# Fitting a nanobody to a phosphopantetheinyl transferase

A surface that mixes charged side chains, hydrophobic patches and exposed backbone poses a chemical problem. Covering the hydrophobic parts is favorable, but nearby polar groups lose their water and need new partners. The target here, a 4'-phosphopantetheinyl transferase domain-containing protein from Lachnospiraceae, presents such a surface to a nanobody binder. Every structure and every change in binding described here is computed rather than measured.

Target sequence: MGQAIRIYYAFCPQKAGTPGAYLTYQRKLADKILNHGFENMFQIGFDREKISKGKNGKPYWAGEGEIGFNVSNTNGLVACGISVRKKYGGFEIGVDAEKPRKVRMPVLRKCCSPEEISYILNGQAGSIEEIRGTEGGDGVGFKGIVELGEEGRQRFSQIWTLKESYIKMTGEGLAFPLQQVNFRIGKKIDGGFNITCSQPAFFAQRMVGGYWISVCANGQAEVVWKELSVDSLS

Starting nanobody: QVQLVESGGGLVQAGDSLRLSCAASGRTSSLRQMGWFRQAPGKERERVASIIPSIGLTDYADSVKGRFTISRDNAKRTLYLQMNTLKPEDTAVYYCAALDYGMDWYWGQGTQVTVSS

Numbering is sequential along each chain and follows no antibody scheme. Each mutant carries one or more swaps in the binder and is compared with the parent sequence, the best design up to that point.

## 1. M103E

Binder Met103, in the CDR3 loop, lies against target Val71, Ser72 and Asn73, part of a strand. After M103E, the predicted affinity for the target is higher, and this mutant becomes the parent sequence.

Glu103 still touches those residues, and adds a hydrogen bond to the Asn73 backbone and a salt bridge to target Lys168. Glutamate probably suits the spot because it reaches about as far as methionine while offering partners to the polar groups there.

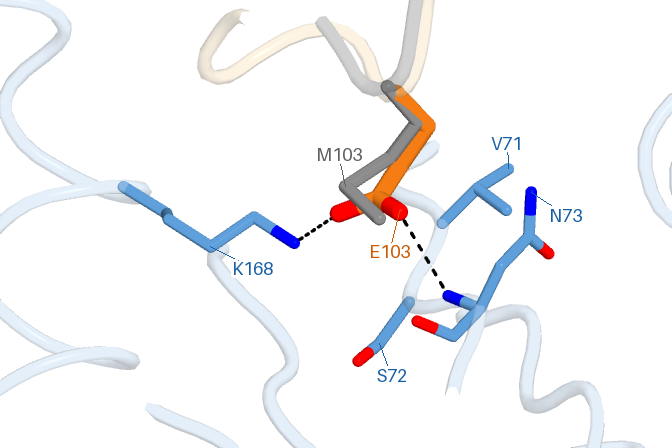
M103E near target Val71, Ser72, Asn73 and Lys168, with the old side chain gray, the new one orange and target residues blue. These views use one predicted model apiece and draw its polar contacts as dashes; the text follows the consensus of the predictions, so the two can differ.

## 2. S54R

Binder Ser54, in CDR2, only grazes target Trp160 and Leu174. Per the model, S54R probably enhances recognition of the target, so it is carried forward.

Arg54 rests against target Leu174 and Leu178 and hydrogen-bonds to the backbone of Leu174 and Phe176, although binder Arg27 loses some contact elsewhere. The likely advantage is that arginine's hydrocarbon stem can cover leucines while its tip donates hydrogen bonds to carbonyls.

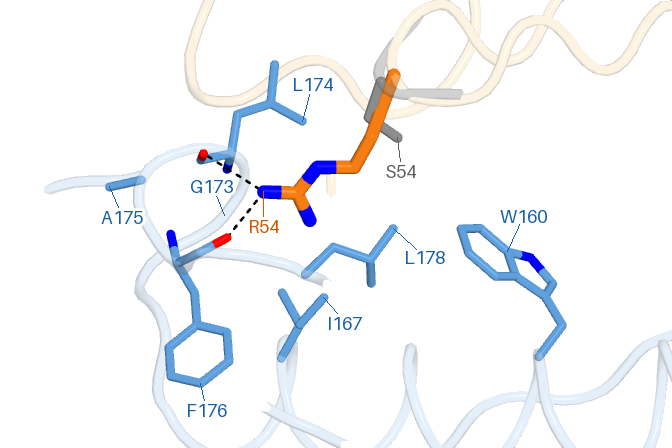
S54R with target Trp160, Leu174, Phe176 and Leu178.

## 3. Y101N

Binder Tyr101, in CDR3, hydrogen-bonds to target Glu164 and nestles against Ile167, Lys168 and Gly173. The Y101N variant's computed affinity sinks far below that of the parent sequence, and the swap is dropped.

Asn101 finds a hydrogen bond to the backbone of target Asn56 but gives up the tyrosine's contacts. A small amide apparently cannot fill the space left by the ring.

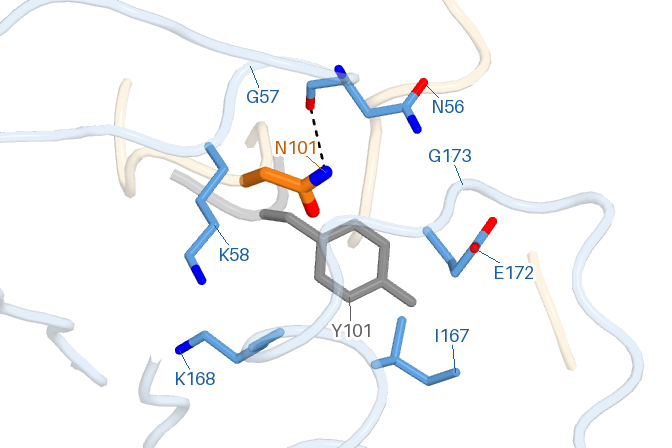
Y101N with target Asn56, Ile167, Lys168 and Gly173.

## 4. R27K + S29P + R54N

In CDR1, binder Arg27 hydrogen-bonds to target Asn56 and the Lys55 backbone, while binder Ser29 pairs backbone to backbone with target Leu174. Binder Arg54 holds the target around Leu174 and Leu178. The predicted verdict on R27K + S29P + R54N is reduced binding, so the parent sequence stays.

Lys27 has no lasting partner, Pro29 merely brushes target Asn56, and Asn54 scarcely reaches Leu174. Proline lacks a backbone NH, and asparagine is much shorter than arginine. Either could matter, as could losing Arg27, but this mutant cannot separate them.

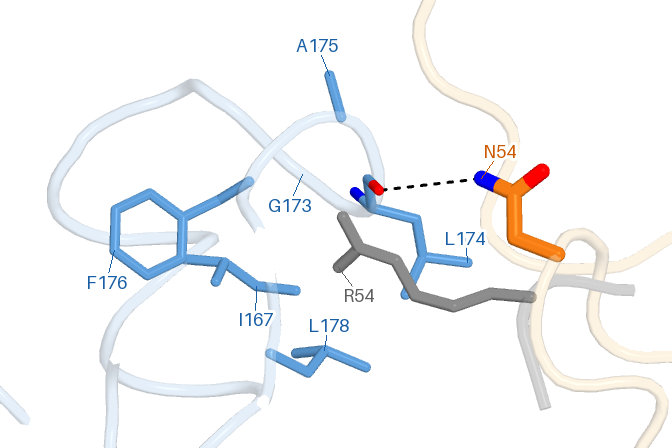
R54N with target Leu174, Phe176 and Leu178.

## 5. Y101E

This swap puts an acid in place of binder Tyr101, which contacts target Glu164, Ile167, Lys168 and Gly173. After Y101E, the modelled affinity is far lower, and the tyrosine stays.

Glu101 makes only glancing contacts and forms no salt bridge with Lys168. Repulsion from Glu164 may contribute, but neutral asparagine also fares badly, so losing the tyrosine's own interactions is the simpler explanation for both.

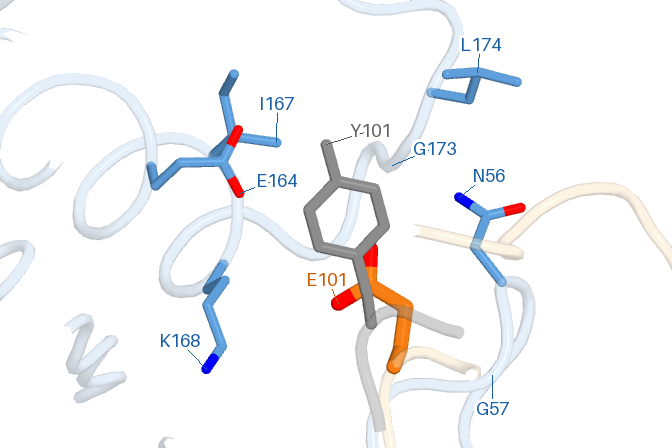
Y101E with target Glu164, Ile167, Lys168 and Gly173.

## 6. L31Y

Binder Leu31, in CDR1, has only marginal contact with target Leu174. Per the model, L31Y probably impairs recognition of the target, and it is not kept.

Tyr31 is just as marginal, so the contacts do not explain the loss. An effect on the loop's own shape is one possibility.

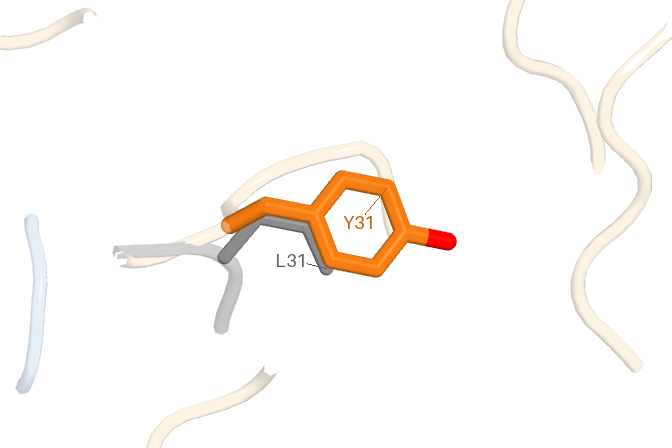
L31Y, with no target residue close enough to be drawn.

## 7. R32W + Y101A + D104Q

Binder Arg32, in CDR1, forms salt bridges with target Asp96 and Glu164. In CDR3, Tyr101 lies against the target helix bearing Ile167, and binder Asp104 pairs with target Lys53. This variant's predicted affinity falls far below that of the parent sequence, and all three swaps are discarded.

The model cannot place the mutant reliably, leaving no new contacts to interpret. Losing Tyr101 might be enough, given the earlier swaps there, but its share is not isolated.

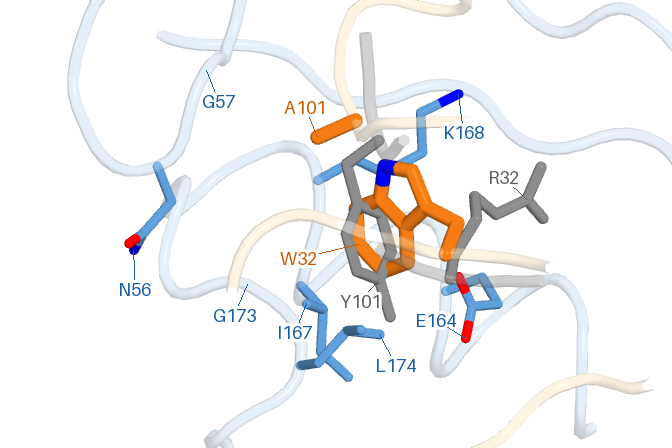
Y101A and R32W with target Glu164, Ile167, Lys168 and Leu174.

## 8. L57E

Binder Leu57, in CDR2, leans on target Arg101, Val103 and Val107. The computed verdict on L57E is essentially unchanged binding, and the parent sequence keeps its leucine.

Glu57 retains only the Val107 contact and makes no salt bridge with Arg101. Contacts elsewhere are both gained and lost, and may roughly cancel. A nearby opposite charge does not guarantee an ion pair.

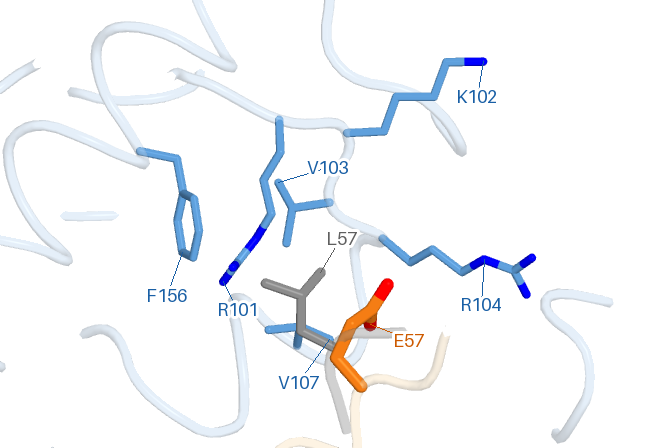
L57E with target Arg101, Lys102, Val103 and Val107.

## 9. T28L + S29T + R32M

In the binder's CDR1, Thr28 skims target Leu174, Ser29 bonds to that residue's backbone, and Arg32 pairs with target Asp96 and Glu164. After T28L + S29T + R32M, the expected affinity is about the same, and the swaps are not adopted.

Leu28 remains peripheral, Thr29 keeps the backbone bond and adds a hydrogen bond to target Asn56, and Met32 loses the salt bridges. Those bridges may be worth little once the cost of shedding water is paid, or the other swaps may compensate.

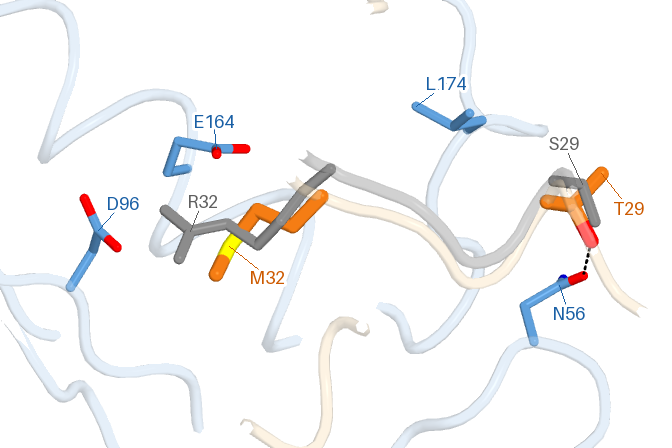
S29T and R32M with target Asn56, Asp96, Glu164 and Leu174.

## 10. D100S

Binder Asp100, in CDR3, forms a salt bridge with target Lys53. Per the model, D100S probably leaves recognition of the target intact, and the parent sequence stands.

Ser100 makes no persistent contact with the target. The bridge may be dispensable because binder Asp104 also pairs with Lys53.

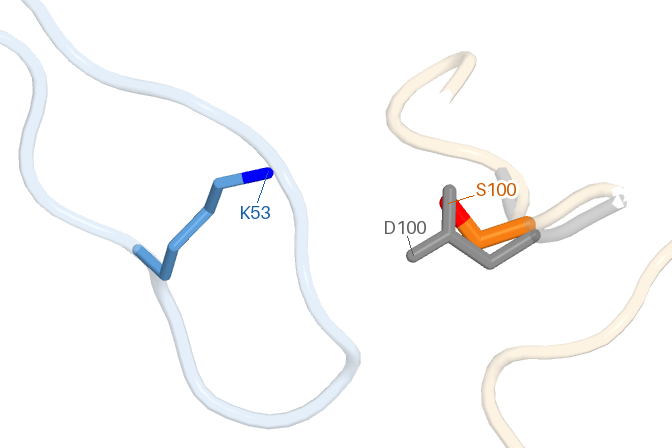
D100S with target Lys53.

## 11. D100E + Y101F + D104P

Binder Asp100 and Asp104 share target Lys53, and binder Tyr101 hydrogen-bonds to target Glu164. This variant's modelled affinity drops far below that of the parent sequence, so it is set aside.

No dependable bound structure emerges. Phenylalanine lacks the tyrosine hydroxyl, glutamate moves a charge outward, and proline both removes a charge and restricts the backbone. Any of these could unsettle CDR3.

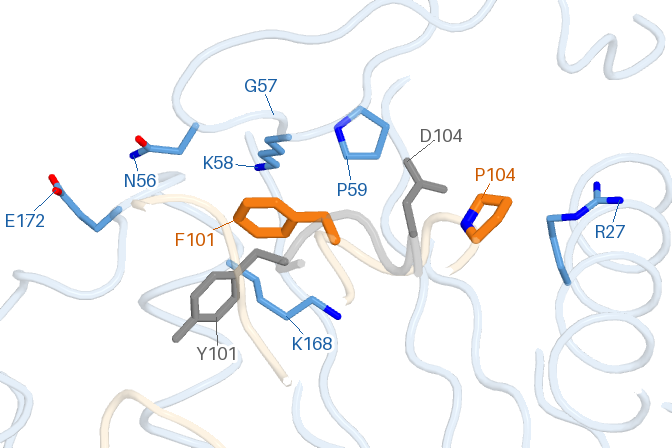
Y101F and D104P with target Asn56, Gly57, Pro59 and Lys168.

## 12. R54L + Y101F + E103D

Binder Arg54 bonds to the target backbone at Leu174 and Phe176, binder Tyr101 to target Glu164, and binder Glu103 to target Asn73 and Lys168. The predicted verdict on R54L + Y101F + E103D is greatly reduced binding, and none is retained.

Leu54 and Phe101 preserve their predecessors' packing but lose the hydrogen bonds. The shorter Asp103 still bonds to Asn73 but no longer bridges to Lys168, and binder Ser29 loses its backbone bond. Packing alone seems insufficient, though no single swap can be blamed.

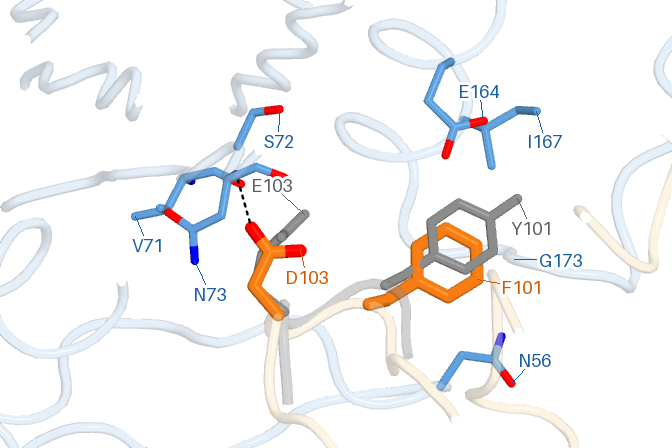
Y101F and E103D with target Asn73, Glu164, Ile167 and Gly173.

## 13. S29L + P53V + L99K

Binder Ser29 has its backbone bond to target Leu174, while Pro53 in CDR2 and Leu99 in CDR3 make no consistent target contact. After S29L + P53V + L99K, the predicted affinity is higher, and this mutant becomes the parent sequence.

Leu29 keeps the backbone bond and joins Val53 in pressing against Leu174, and Lys99 hydrogen-bonds to the backbone of target Asn73. Binder Arg54 gains contact with target Ile167 and trades its Leu174 backbone bond for one to Gly173, while binder Ile52 and Ile55 lose some packing. Fuller burial of Leu174 and the added Asn73 bond plausibly help, but the credit belongs to the set.

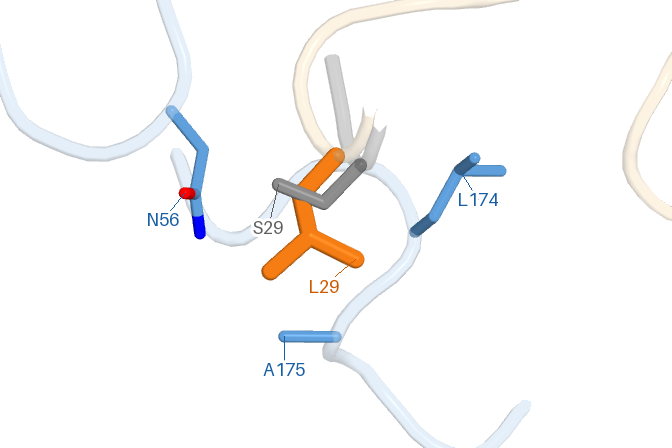
S29L with target Asn56, Leu174 and Ala175.

## 14. T28S + L31S + L57T

Binder Thr28 and Leu31 lightly touch target Leu174, and binder Leu57 now sits against target Arg101, Val103 and Phe156. Per the model, T28S + L31S + L57T probably impairs recognition of the target, so the parent sequence is unchanged.

Ser28 loses touch, Ser31 stays marginal, and Thr57 only brushes target Lys102 and Val107. Binder Leu29, though unchanged, loses both its packing and its backbone bond to Leu174. Since L57E sheds packing at little predicted cost, a shift in CDR1 is a plausible but unproven cause.

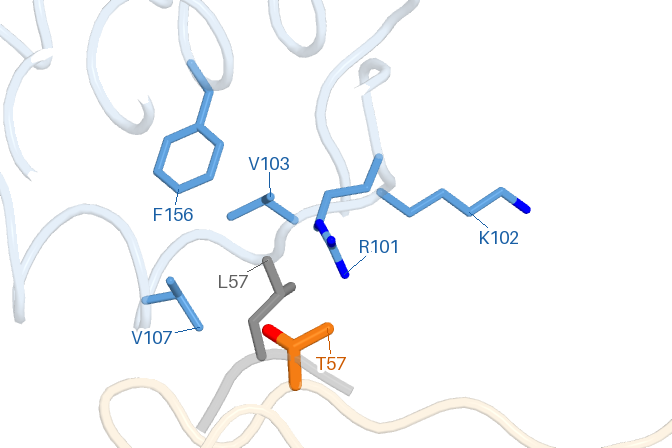
L57T with target Arg101, Val103, Val107 and Phe156.

## What this target wants from a binder

The best design carries S29L + P53V + S54R + L99K + M103E. It is predicted to bind far better than the starting nanobody, and its interface is modelled with confidence.

Final sequence: QVQLVESGGGLVQAGDSLRLSCAASGRTLSLRQMGWFRQAPGKERERVASIIVRIGLTDYADSVKGRFTISRDNAKRTLYLQMNTLKPEDTAVYYCAAKDYGEDWYWGQGTQVTVSS

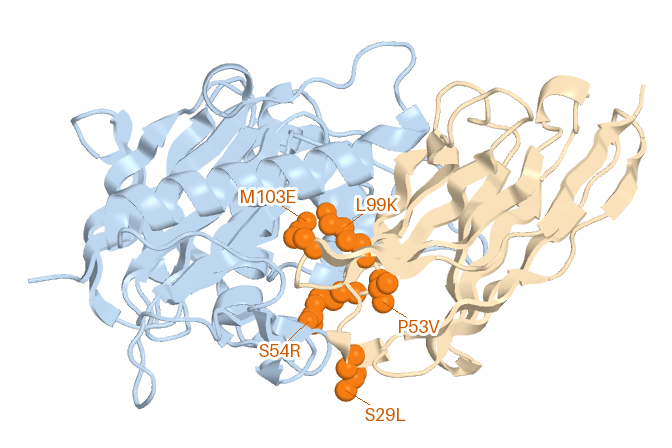
The whole final complex, with the target pale blue, the binder pale orange and side chains that differ from the start as orange spheres.

In CDR3, the predictions favor tyrosine at 101 and, at 103, a glutamate long enough to reach both target Asn73 and Lys168. Tyr101 keeps its packing in the final model without the Glu164 hydrogen bond, and Y101F is never tested alone, so the value of its hydroxyl remains uncertain.

Around target Leu174, they favor arginine at binder position 54, which combines packing with bonds to the backbone. Hydrophobic side chains at 29 and 53 are favored as a group with lysine at 99. Binder Ile55 and the framework's Phe37, Trp107 and neighboring CDR3 residue Trp105 supply further hydrophobic contact, though no swap tests them.

The salt bridges of binder Asp100 and perhaps Arg32 look more negotiable. The predictions argue against replacing Tyr101 with a smaller polar residue, putting tyrosine at 31, or stripping the polar contacts from 54, 101 and 103 together.